An arginine on a loop of the target sits between the heavy and light chains of an antibody Fv, meeting an aspartate from each. The target is a conserved DIM6/NTAB family protein from Rhodobacterales.

Target sequence: MTTPTSFDERAFRDALGRFATGVTIVTCNGPDGPMGITANSFASLSLDPPLVLWSPAKSSRRYEAFVNATEFAIHVASYDQLDLCRDFAKSAGGSSDTDWKQAATGCPYLEGGVARFMCKQHATFDGGDHTIIVGKVIDFQATEGSSLIFSNGKYVAG

Starting design: VH: EVQLVQSGAEVKKPGSSVKVSCKASGGSFRRYAISWVRQAPGQGLEWMGGIIPRSGITNYAQKFQGRVTITADESTSTAYMELSSLRSEDTAVYYCARDDNYDGLIDIWGQGTLVTVSS VL: NFMLTQPHSVSESPGKTVTISCTRSSGDIEWYYVYWYQQRPGSAPTTVIYRDNKRPSGVPDRFSGSIDSSSNSASLTISGLKTEDEADYYCQSYDVDIDVDVFGGGTKLTVL

Here is the predicted structure of the unmutated complex.
Amino acid sequence: MTTPTSFDERAFRDALGRFATGVTIVTCNGPDGPMGITANSFASLSLDPPLVLWSPAKSSRRYEAFVNATEFAIHVASYDQLDLCRDFAKSAGGSSDTDWKQAATGCPYLEGGVARFMCKQHATFDGGDHTIIVGKVIDFQATEGSSLIFSNGKYVAG
Amino acid sequence: EVQLVQSGAEVKKPGSSVKVSCKASGGSFRRYAISWVRQAPGQGLEWMGGIIPRSGITNYAQKFQGRVTITADESTSTAYMELSSLRSEDTAVYYCARDDNYDGLIDIWGQGTLVTVSS
Amino acid sequence: NFMLTQPHSVSESPGKTVTISCTRSSGDIEWYYVYWYQQRPGSAPTTVIYRDNKRPSGVPDRFSGSIDSSSNSASLTISGLKTEDEADYYCQSYDVDIDVDVFGGGTKLTVL
Repeated sequence: MTTPTSFDERAFRDALGRFATGVTIVTCNGPDGPMGITANSFASLSLDPPLVLWSPAKSSRRYEAFVNATEFAIHVASYDQLDLCRDFAKSAGGSSDTDWKQAATGCPYLEGGVARFMCKQHATFDGGDHTIIVGKVIDFQATEGSSLIFSNGKYVAG
Repeated sequence: EVQLVQSGAEVKKPGSSVKVSCKASGGSFRRYAISWVRQAPGQGLEWMGGIIPRSGITNYAQKFQGRVTITADESTSTAYMELSSLRSEDTAVYYCARDDNYDGLIDIWGQGTLVTVSS
Repeated sequence: NFMLTQPHSVSESPGKTVTISCTRSSGDIEWYYVYWYQQRPGSAPTTVIYRDNKRPSGVPDRFSGSIDSSSNSASLTISGLKTEDEADYYCQSYDVDIDVDVFGGGTKLTVL
């Protein structure tokens, strides 16, 4: 049994932040209704089959809902959606003004943004203090707009 | 109407452990998280850690990692906090508190449990 | 990790207004909810503000909360001070990125 070498976690997070990402909101049905989470761990994975991934932290209070969700939606946020992303960073239900939509399958989603991927859970993988959730994309759309970008710990227009 | 009722005061010797209970009365905590917060005499509030009883997922403040264990028994609506290797600095009032869903809001506090660590 | 810094004490006369600040040391405060608790001597804390600026049932509307992104701080404002408001006040925030709760050091409010 080995214990990992401790290093400066702030410096590590700063280094990770040098890699610019988009910002997403991931949604699913939770035990108390539709829920969402703002995340920047989205990545494409495969074109055939069409697969994407994202990674919730195991310590997150939202973790169990997402890891057990058979369907979920990933929304690539536009710059205009900064406040919406803050809402879902702070709360699983968003705000009292959140306009929840529902797919025919019952999966909750949100309008707007620059892209949306409707997913069925394809696989999960252990990622240390996170779980990697792979989604098989069953439907998608893209819209013109300026993306919301996370870079160097800051949120900017793309 | 929901209340969190904690076990009674304890006097402990250095090096021992204490286990404090927190029972939800008038409801369940199945859809909530339970946090543990302590307050040494004349000091501020200090978060120790928490648990989501439905899933058993726990998280601990770095200061207490390795010394604190938080558990829950959903069938009795009771959470527990065990603190080991007690020192005199661990003398404090220990509170449990209910988190209203996924937000980190603490909406109901237990009455507190005084733990005195003396040689 | 981040810290929440509060003044150690504030005082003001009955009928006046007091503001207690809570400054976040790192991370943009607009991405985290701030909560405020009142604690009278010998009692457990009670919530007076949640989700930055909302009041639980039973908390008077003279208690209000606000966020100032330019100073990276939250504020608890108590107008029309009453002697019963004399207490310790704590801010608290949940950091979803590292899944921890952090309390401010507390502010003793004296009503003179």

Every structure and change in binding here is computed, not measured. Numbering runs sequentially along each chain. Binder residues are called heavy or light, and each design is made from the best design so far.

## Design 1: Light 30 and 31

Q: Light Glu30 forms a salt bridge with target Arg86, while light Trp31 lies against target Leu82, Cys85, Arg86, Ala89 and Tyr155. Briefly: light p.Glu30Asp plus p.Trp31Phe, and binding?

A: Predicted to suffer, so neither stays. The aspartate keeps the salt bridge, but the phenylalanine misses target Cys85. The smaller ring may be responsible, though the swaps are not separated.

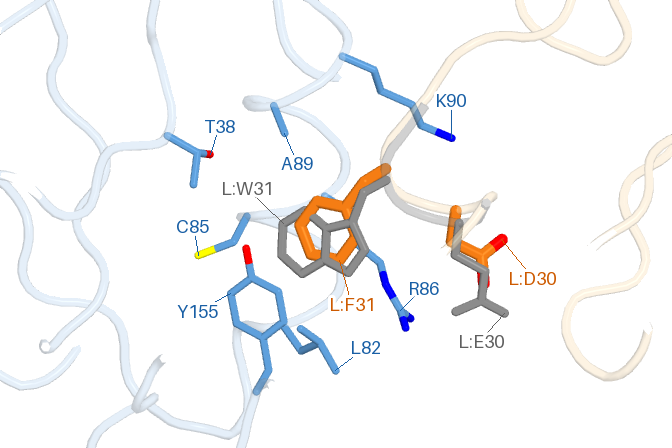
Light p.Glu30Asp and p.Trp31Phe, old side chains gray and new orange, with target residues including Cys85, Arg86 and Tyr155 in blue. These views use one predicted model apiece and draw its polar contacts as dashes; the description keeps to bonds found in a majority of the models.

## Design 2: Light 96 and 98

Q: Light Val96 grazes target Arg62 and Ala89, and light Ile98 grazes target Arg13. Is the variant with light p.Val96Leu and p.Ile98Tyr worse at binding than the best design so far?

A: No, it is predicted to be better, and both swaps carry forward. The leucine rests against target Arg61, Arg62 and Ser91, and its backbone hydrogen-bonds to that of Arg61. The tyrosine makes little contact, so the leucine's reach is a plausible, unproven explanation.

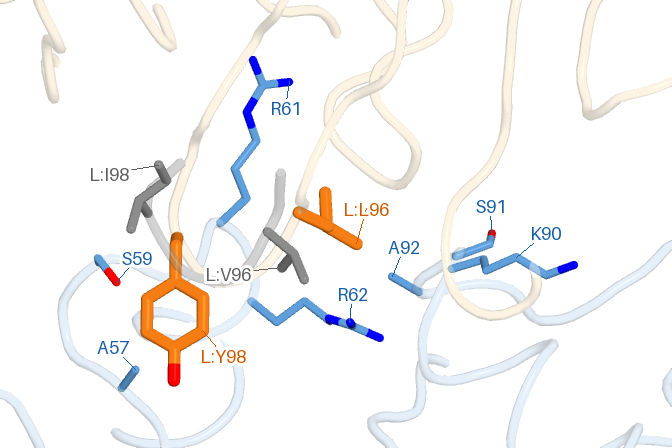
Light p.Val96Leu and p.Ile98Tyr near target Ser59, Arg61, Arg62 and Ser91, with the old binder overlaid on the new pose.

## Design 3: Light 31

Q: Light Trp31 covers the target helix from Leu82 to Ala89, along with Tyr155. If we are choosing designs to keep, should light p.Trp31Ile bind worse?

A: Yes, it is predicted to bind far worse, and is dropped. The variant cannot be placed reliably on the target. A short, branched side chain probably cannot replace the broad indole surface.

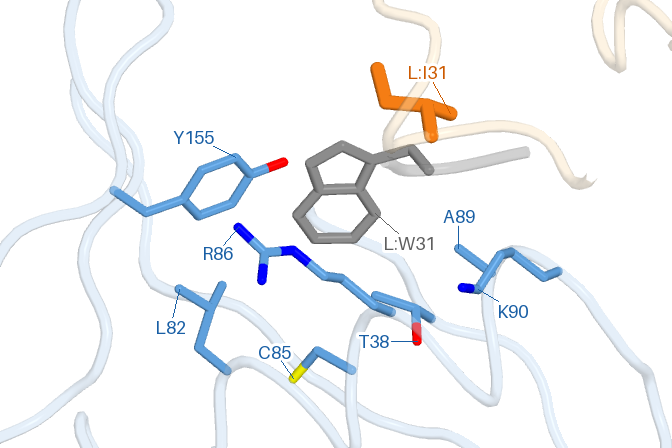
Light p.Trp31Ile overlaid on the earlier pose, near target Leu82, Cys85, Arg86, Ala89 and Tyr155.

## Design 4: Light 94

Q: Light Tyr94 leans on target Arg61 and hydrogen-bonds to it. So, light p.Tyr94Phe: good idea or bad idea for binding?

A: Good idea: predicted affinity rises, and the swap is kept. The ring still meets target Arg61, which gains a hydrogen bond to the backbone of heavy Asn101. Removing the hydroxyl may free the arginine to settle among other partners.

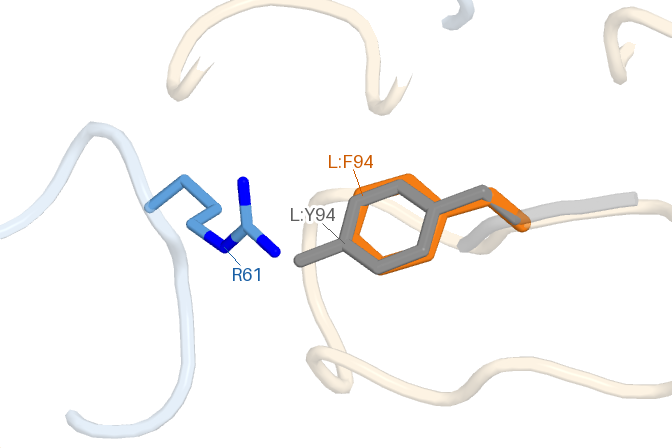
Light p.Tyr94Phe beside target Arg61.

## Design 5: Light 31 and 99

Q: Light Trp31 sits on its helical patch, and light Asp99 forms a salt bridge with target Arg61. How do light p.Trp31Val and p.Asp99Trp alter the interaction?

A: The modelled interaction is diminished, and both are discarded. The valine only brushes target Lys90, while the new tryptophan meets Arg61 with no charge to offer. Lost packing, the lost salt bridge or both could explain it.

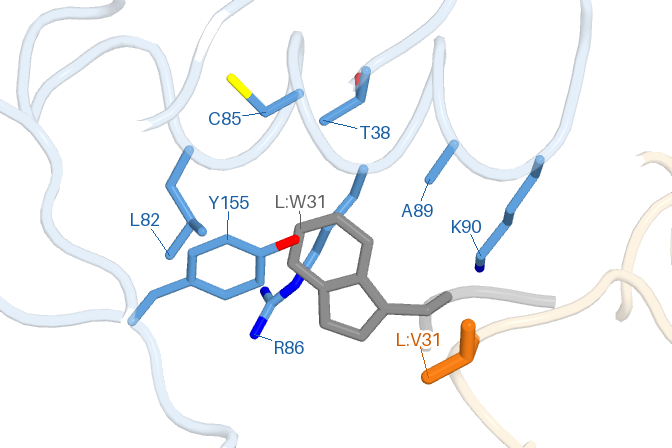
Light p.Trp31Val with target Leu82, Arg86, Lys90 and Tyr155.

## Design 6: Light 96

Q: Light Leu96 contacts target Arg61, Arg62 and Ser91. True or false: light p.Leu96Val changes binding very little?

A: False; predicted binding deteriorates, so leucine stays. Valine holds no lasting contact, and the backbones of heavy Asp100 and Asn101 lose their hydrogen bonds to target Arg61. This isolated reversal supports a role for leucine in design 2, probably through its extra length.

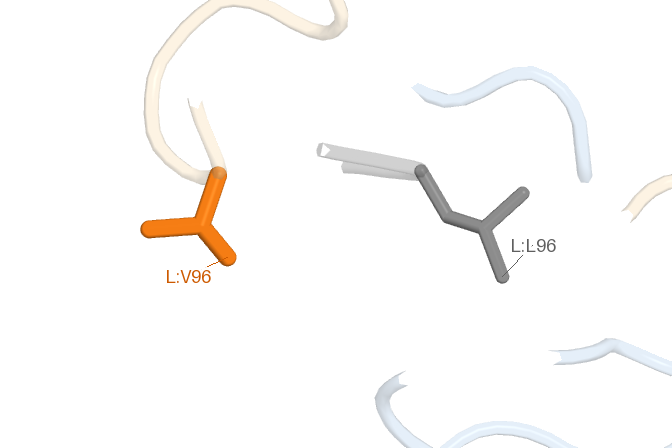
Light p.Leu96Val, with the old binder overlaid on the new pose and no target residue near enough to draw.

## Design 7: Heavy 54 and light 32

Q: Heavy Arg54 touches target Pro31 and pairs with target Asp32; light Tyr32 skims target Lys90. Briefly: heavy p.Arg54Asp plus light p.Tyr32Leu, and binding?

A: Greatly impaired in the prediction, so neither is kept. The aspartate finds no stable partner, the new leucine still skims the lysine, and light Leu96 loses its packing. Repulsion from target Asp32 is plausible, but the light swap may contribute.

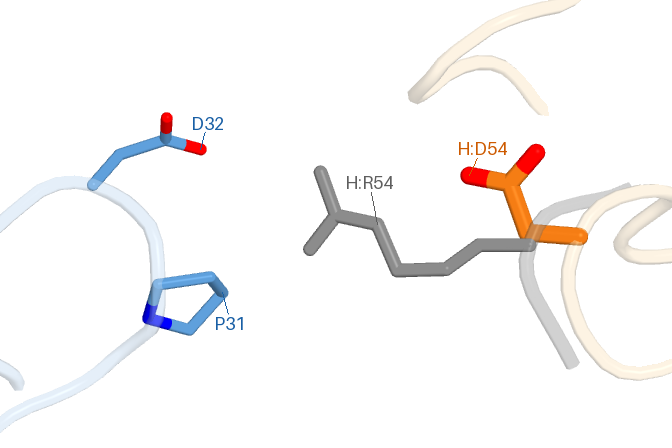
Heavy p.Arg54Asp with target Pro31 and Asp32.

## Design 8: Heavy 54 and 101

Q: Heavy Arg54 meets target Pro31 and Asp32, and the heavy Asn101 backbone bonds to target Arg61. Is the variant with heavy p.Arg54Trp and p.Asn101Ser a worse binder?

A: No, it is computed to be about equivalent, and is not adopted. The tryptophan lies against target Pro31 and Glu64, the serine hardly reaches Arg61, and heavy Tyr102 gains hydrogen bonds to the target backbone. New contacts may offset the lost salt bridge.

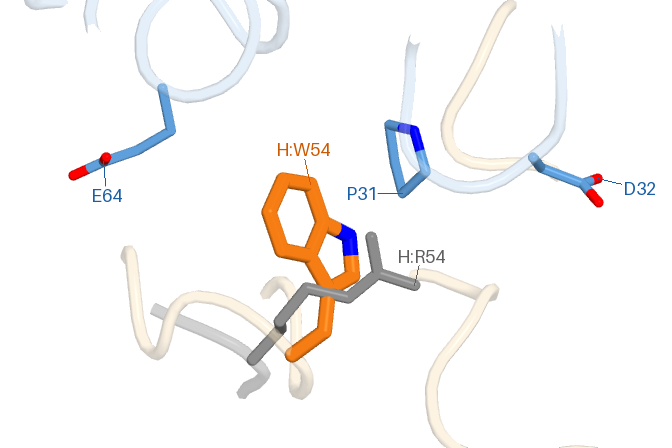
Heavy p.Arg54Trp with target Pro31, Asp32 and Glu64.

## Design 9: Heavy 102 and light 31

Q: Heavy Tyr102 touches target Asp32, Met35 and Ala92, while light Trp31 covers the helical patch. Should we expect heavy p.Tyr102Leu with light p.Trp31Phe to bind worse than the best design so far?

A: Yes, far worse by prediction, so both go. The leucine contacts target Met35, Arg61 and Ala92, and the phenylalanine loses target Leu82 and Cys85. Poorer coverage of the helix fits the earlier designs, although the blame cannot be divided here.

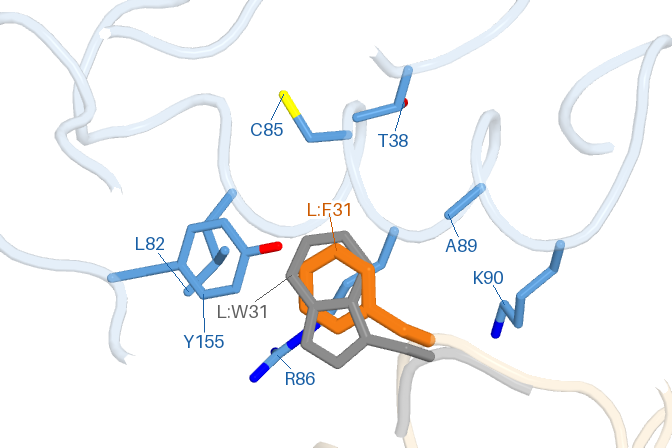
Light p.Trp31Phe with target Leu82, Cys85, Arg86, Ala89 and Tyr155.

## Design 10: Light 97

Q: Light Asp97 hydrogen-bonds with target Ser59 and Ser60 and forms a salt bridge with Arg62. Light p.Asp97Leu: good idea or bad?

A: Bad idea; predicted binding drops steeply, and aspartate stays. The leucine meets target Arg13 instead, and heavy-chain contacts with target Asp32, Arg61 and Glu64 are lost. A hydrocarbon side chain cannot pair with arginine, and losing that anchor may shift the whole binder.

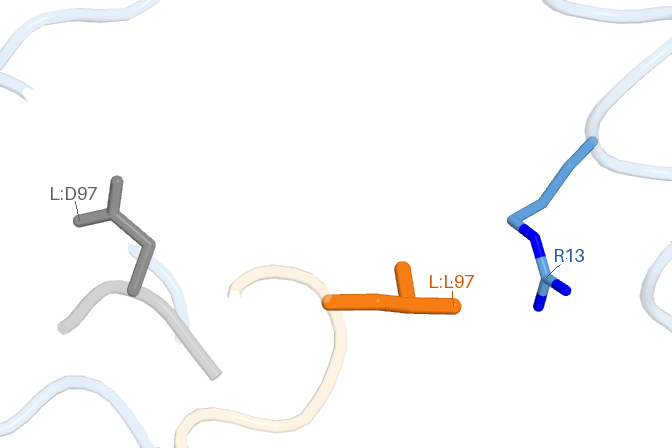
Light p.Asp97Leu near target Arg13, with the old binder overlaid on the new pose.

## Design 11: Light 30 and 97

Q: Light Glu30 pairs with target Arg86, and light Asp97 with target Arg62. How do light p.Glu30Phe and p.Asp97Phe alter the interaction?

A: The predicted interaction is sharply diminished, and neither swap survives. No trustworthy arrangement of the complex emerges, so there are no new contacts to read. Removing acids that face arginines is a likely cause.

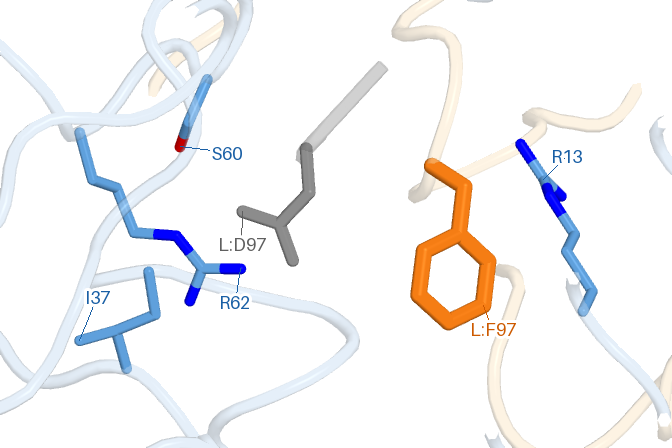
Light p.Asp97Phe overlaid on the earlier pose, near target Arg13, Ile37, Ser60 and Arg62.

## Design 12: Heavy 31 and light 30

Q: Heavy Arg31 just reaches target Asp32, and light Glu30 has its salt bridge to target Arg86. True or false: heavy p.Arg31Tyr with light p.Glu30Ile changes binding very little?

A: False; computed binding weakens, and the pair is set aside. The tyrosine is as peripheral as the arginine it replaces. The isoleucine touches target Arg86 without pairing with its charge, which seems the likelier cost.

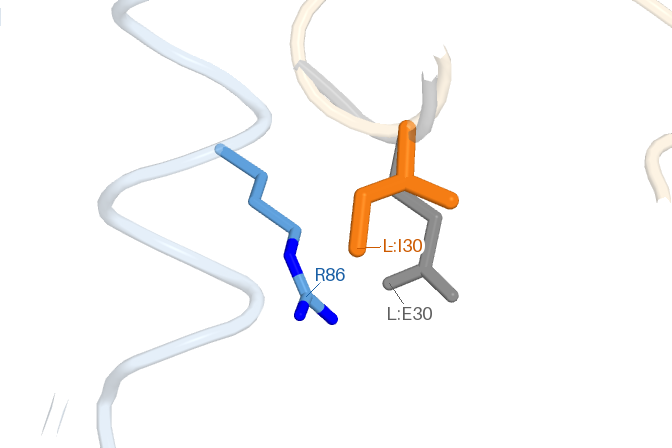
Light p.Glu30Ile beside target Arg86.

## Design 13: Light 31 and 97

Q: Light Trp31 spans the helical patch, and light Asp97 holds target Ser59, Ser60 and Arg62. In brief, what do light p.Trp31Leu and p.Asp97Glu do to binding?

A: They are predicted to impair it severely, and are dropped. The binder's placement is too uncertain for contacts to explain why. Losing the tryptophan may suffice, as in design 3, so we cannot tell whether the longer acid is tolerated.

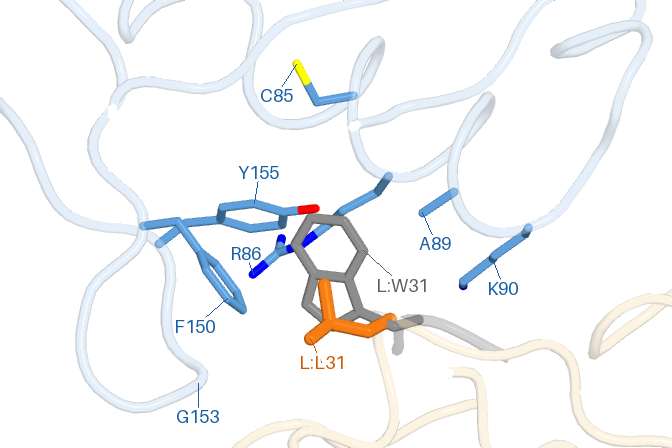
Light p.Trp31Leu with target Cys85, Arg86, Ala89 and Tyr155.

## Design 14: Light 96

Q: Light Leu96 nestles against target Arg61, Arg62 and Ser91, with a backbone hydrogen bond to Arg61. Is light p.Leu96Ser worse at binding than the best design so far?

A: Yes, it is modelled as much worse, so leucine remains. Serine makes no persistent contact, and backbone bonds from light Asp97 to target Ser60 and from heavy Tyr102 to target Ala92 disappear. Like valine, it is probably too short, and it is polar besides.

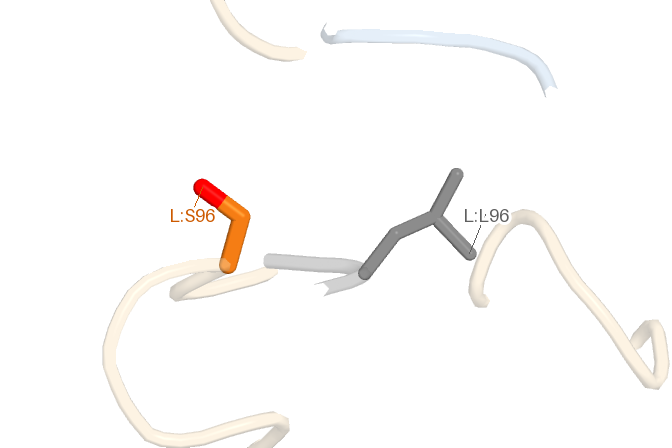
Light p.Leu96Ser, with the old binder overlaid on the new pose and no target residue within drawing range.

## Design 15: Light 98 and 101

Q: Light Tyr98 brushes target Arg13 and Ser59, while light Asp101 now has no regular partner on the target. In deciding what to keep, should we expect light p.Tyr98Ile with p.Asp101His to bind worse?

A: No, it is predicted to bind better, and both carry forward. The restored isoleucine grazes target Ser59, and the histidine grazes Arg61. Elsewhere, heavy Tyr102 gains hydrogen bonds to the backbone of target Gly33 and Pro34. The swapped residues' own contacts do not explain the gain, and neither can be credited alone.

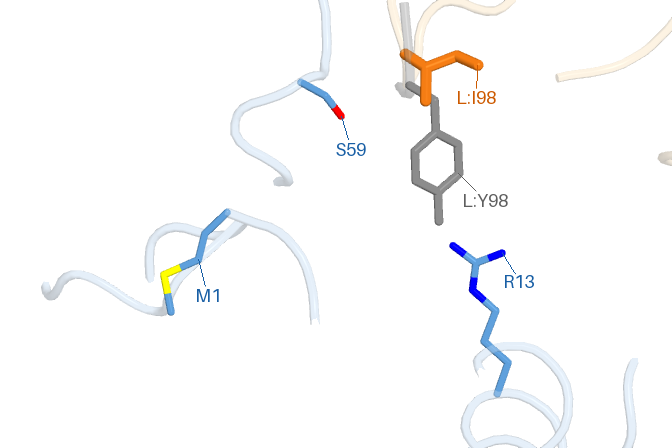
Light p.Tyr98Ile with target Met1, Arg13 and Ser59.

## Design 16: Heavy 102

Q: Heavy Tyr102 bonds to the target backbone at Gly33, Pro34 and Ala92, and lies against Pro34, Met35, Ala92 and Gly93. Heavy p.Tyr102Glu: good idea or bad?

A: Neither, really. Predicted binding holds steady, and tyrosine is retained. Glutamate keeps only the packing and backbone bond with target Ala92, suggesting that the ring's other contacts add less than they appear to.

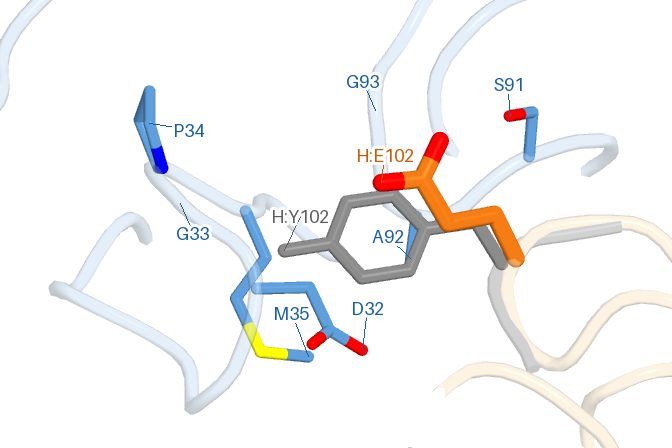
Heavy p.Tyr102Glu with target Gly33, Pro34, Met35, Ala92 and Gly93.

## What the target asks of a binder

Design 15 is the best overall, with a confidently modelled interface and far better predicted binding than the start. Its net changes are light p.Tyr94Phe, p.Val96Leu and p.Asp101His.

Final design: VH: EVQLVQSGAEVKKPGSSVKVSCKASGGSFRRYAISWVRQAPGQGLEWMGGIIPRSGITNYAQKFQGRVTITADESTSTAYMELSSLRSEDTAVYYCARDDNYDGLIDIWGQGTLVTVSS VL: NFMLTQPHSVSESPGKTVTISCTRSSGDIEWYYVYWYQQRPGSAPTTVIYRDNKRPSGVPDRFSGSIDSSSNSASLTISGLKTEDEADYYCQSFDLDIDVHVFGGGTKLTVL

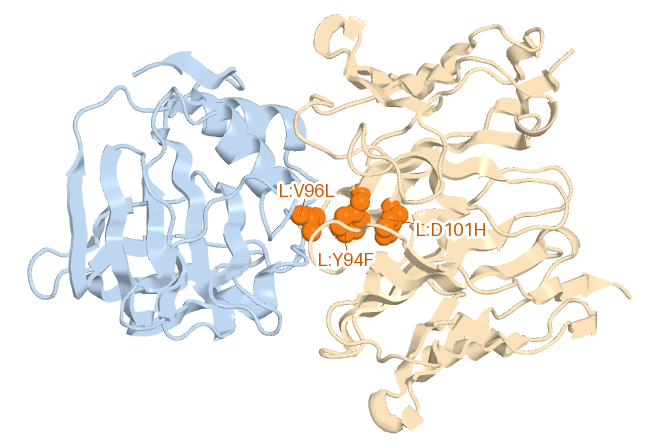
The final complex, target pale blue and binder pale orange, with side chains that differ from the start as orange spheres.

The predictions favor tryptophan at light 31 to cover the target helix and Tyr155, leucine at light 96 to reach target Arg61, Arg62 and Ser91, and aspartate at light 97 to pair with target Arg62. Single swaps support each. Around target Arg61, they prefer phenylalanine to tyrosine at light 94, while heavy Asp99 and light Asp99 supply salt bridges.

Evidence for an acid at light 30, facing target Arg86, and for histidine at light 101 comes only from paired swaps. Heavy 102 accepts glutamate, and heavy 54 accepts tryptophan alongside another swap.

For predicted affinity, avoid shrinking light 31 or 96, replacing the acids that face target arginines with hydrophobic residues and, more tentatively, putting an acid at heavy 54 beside target Asp32.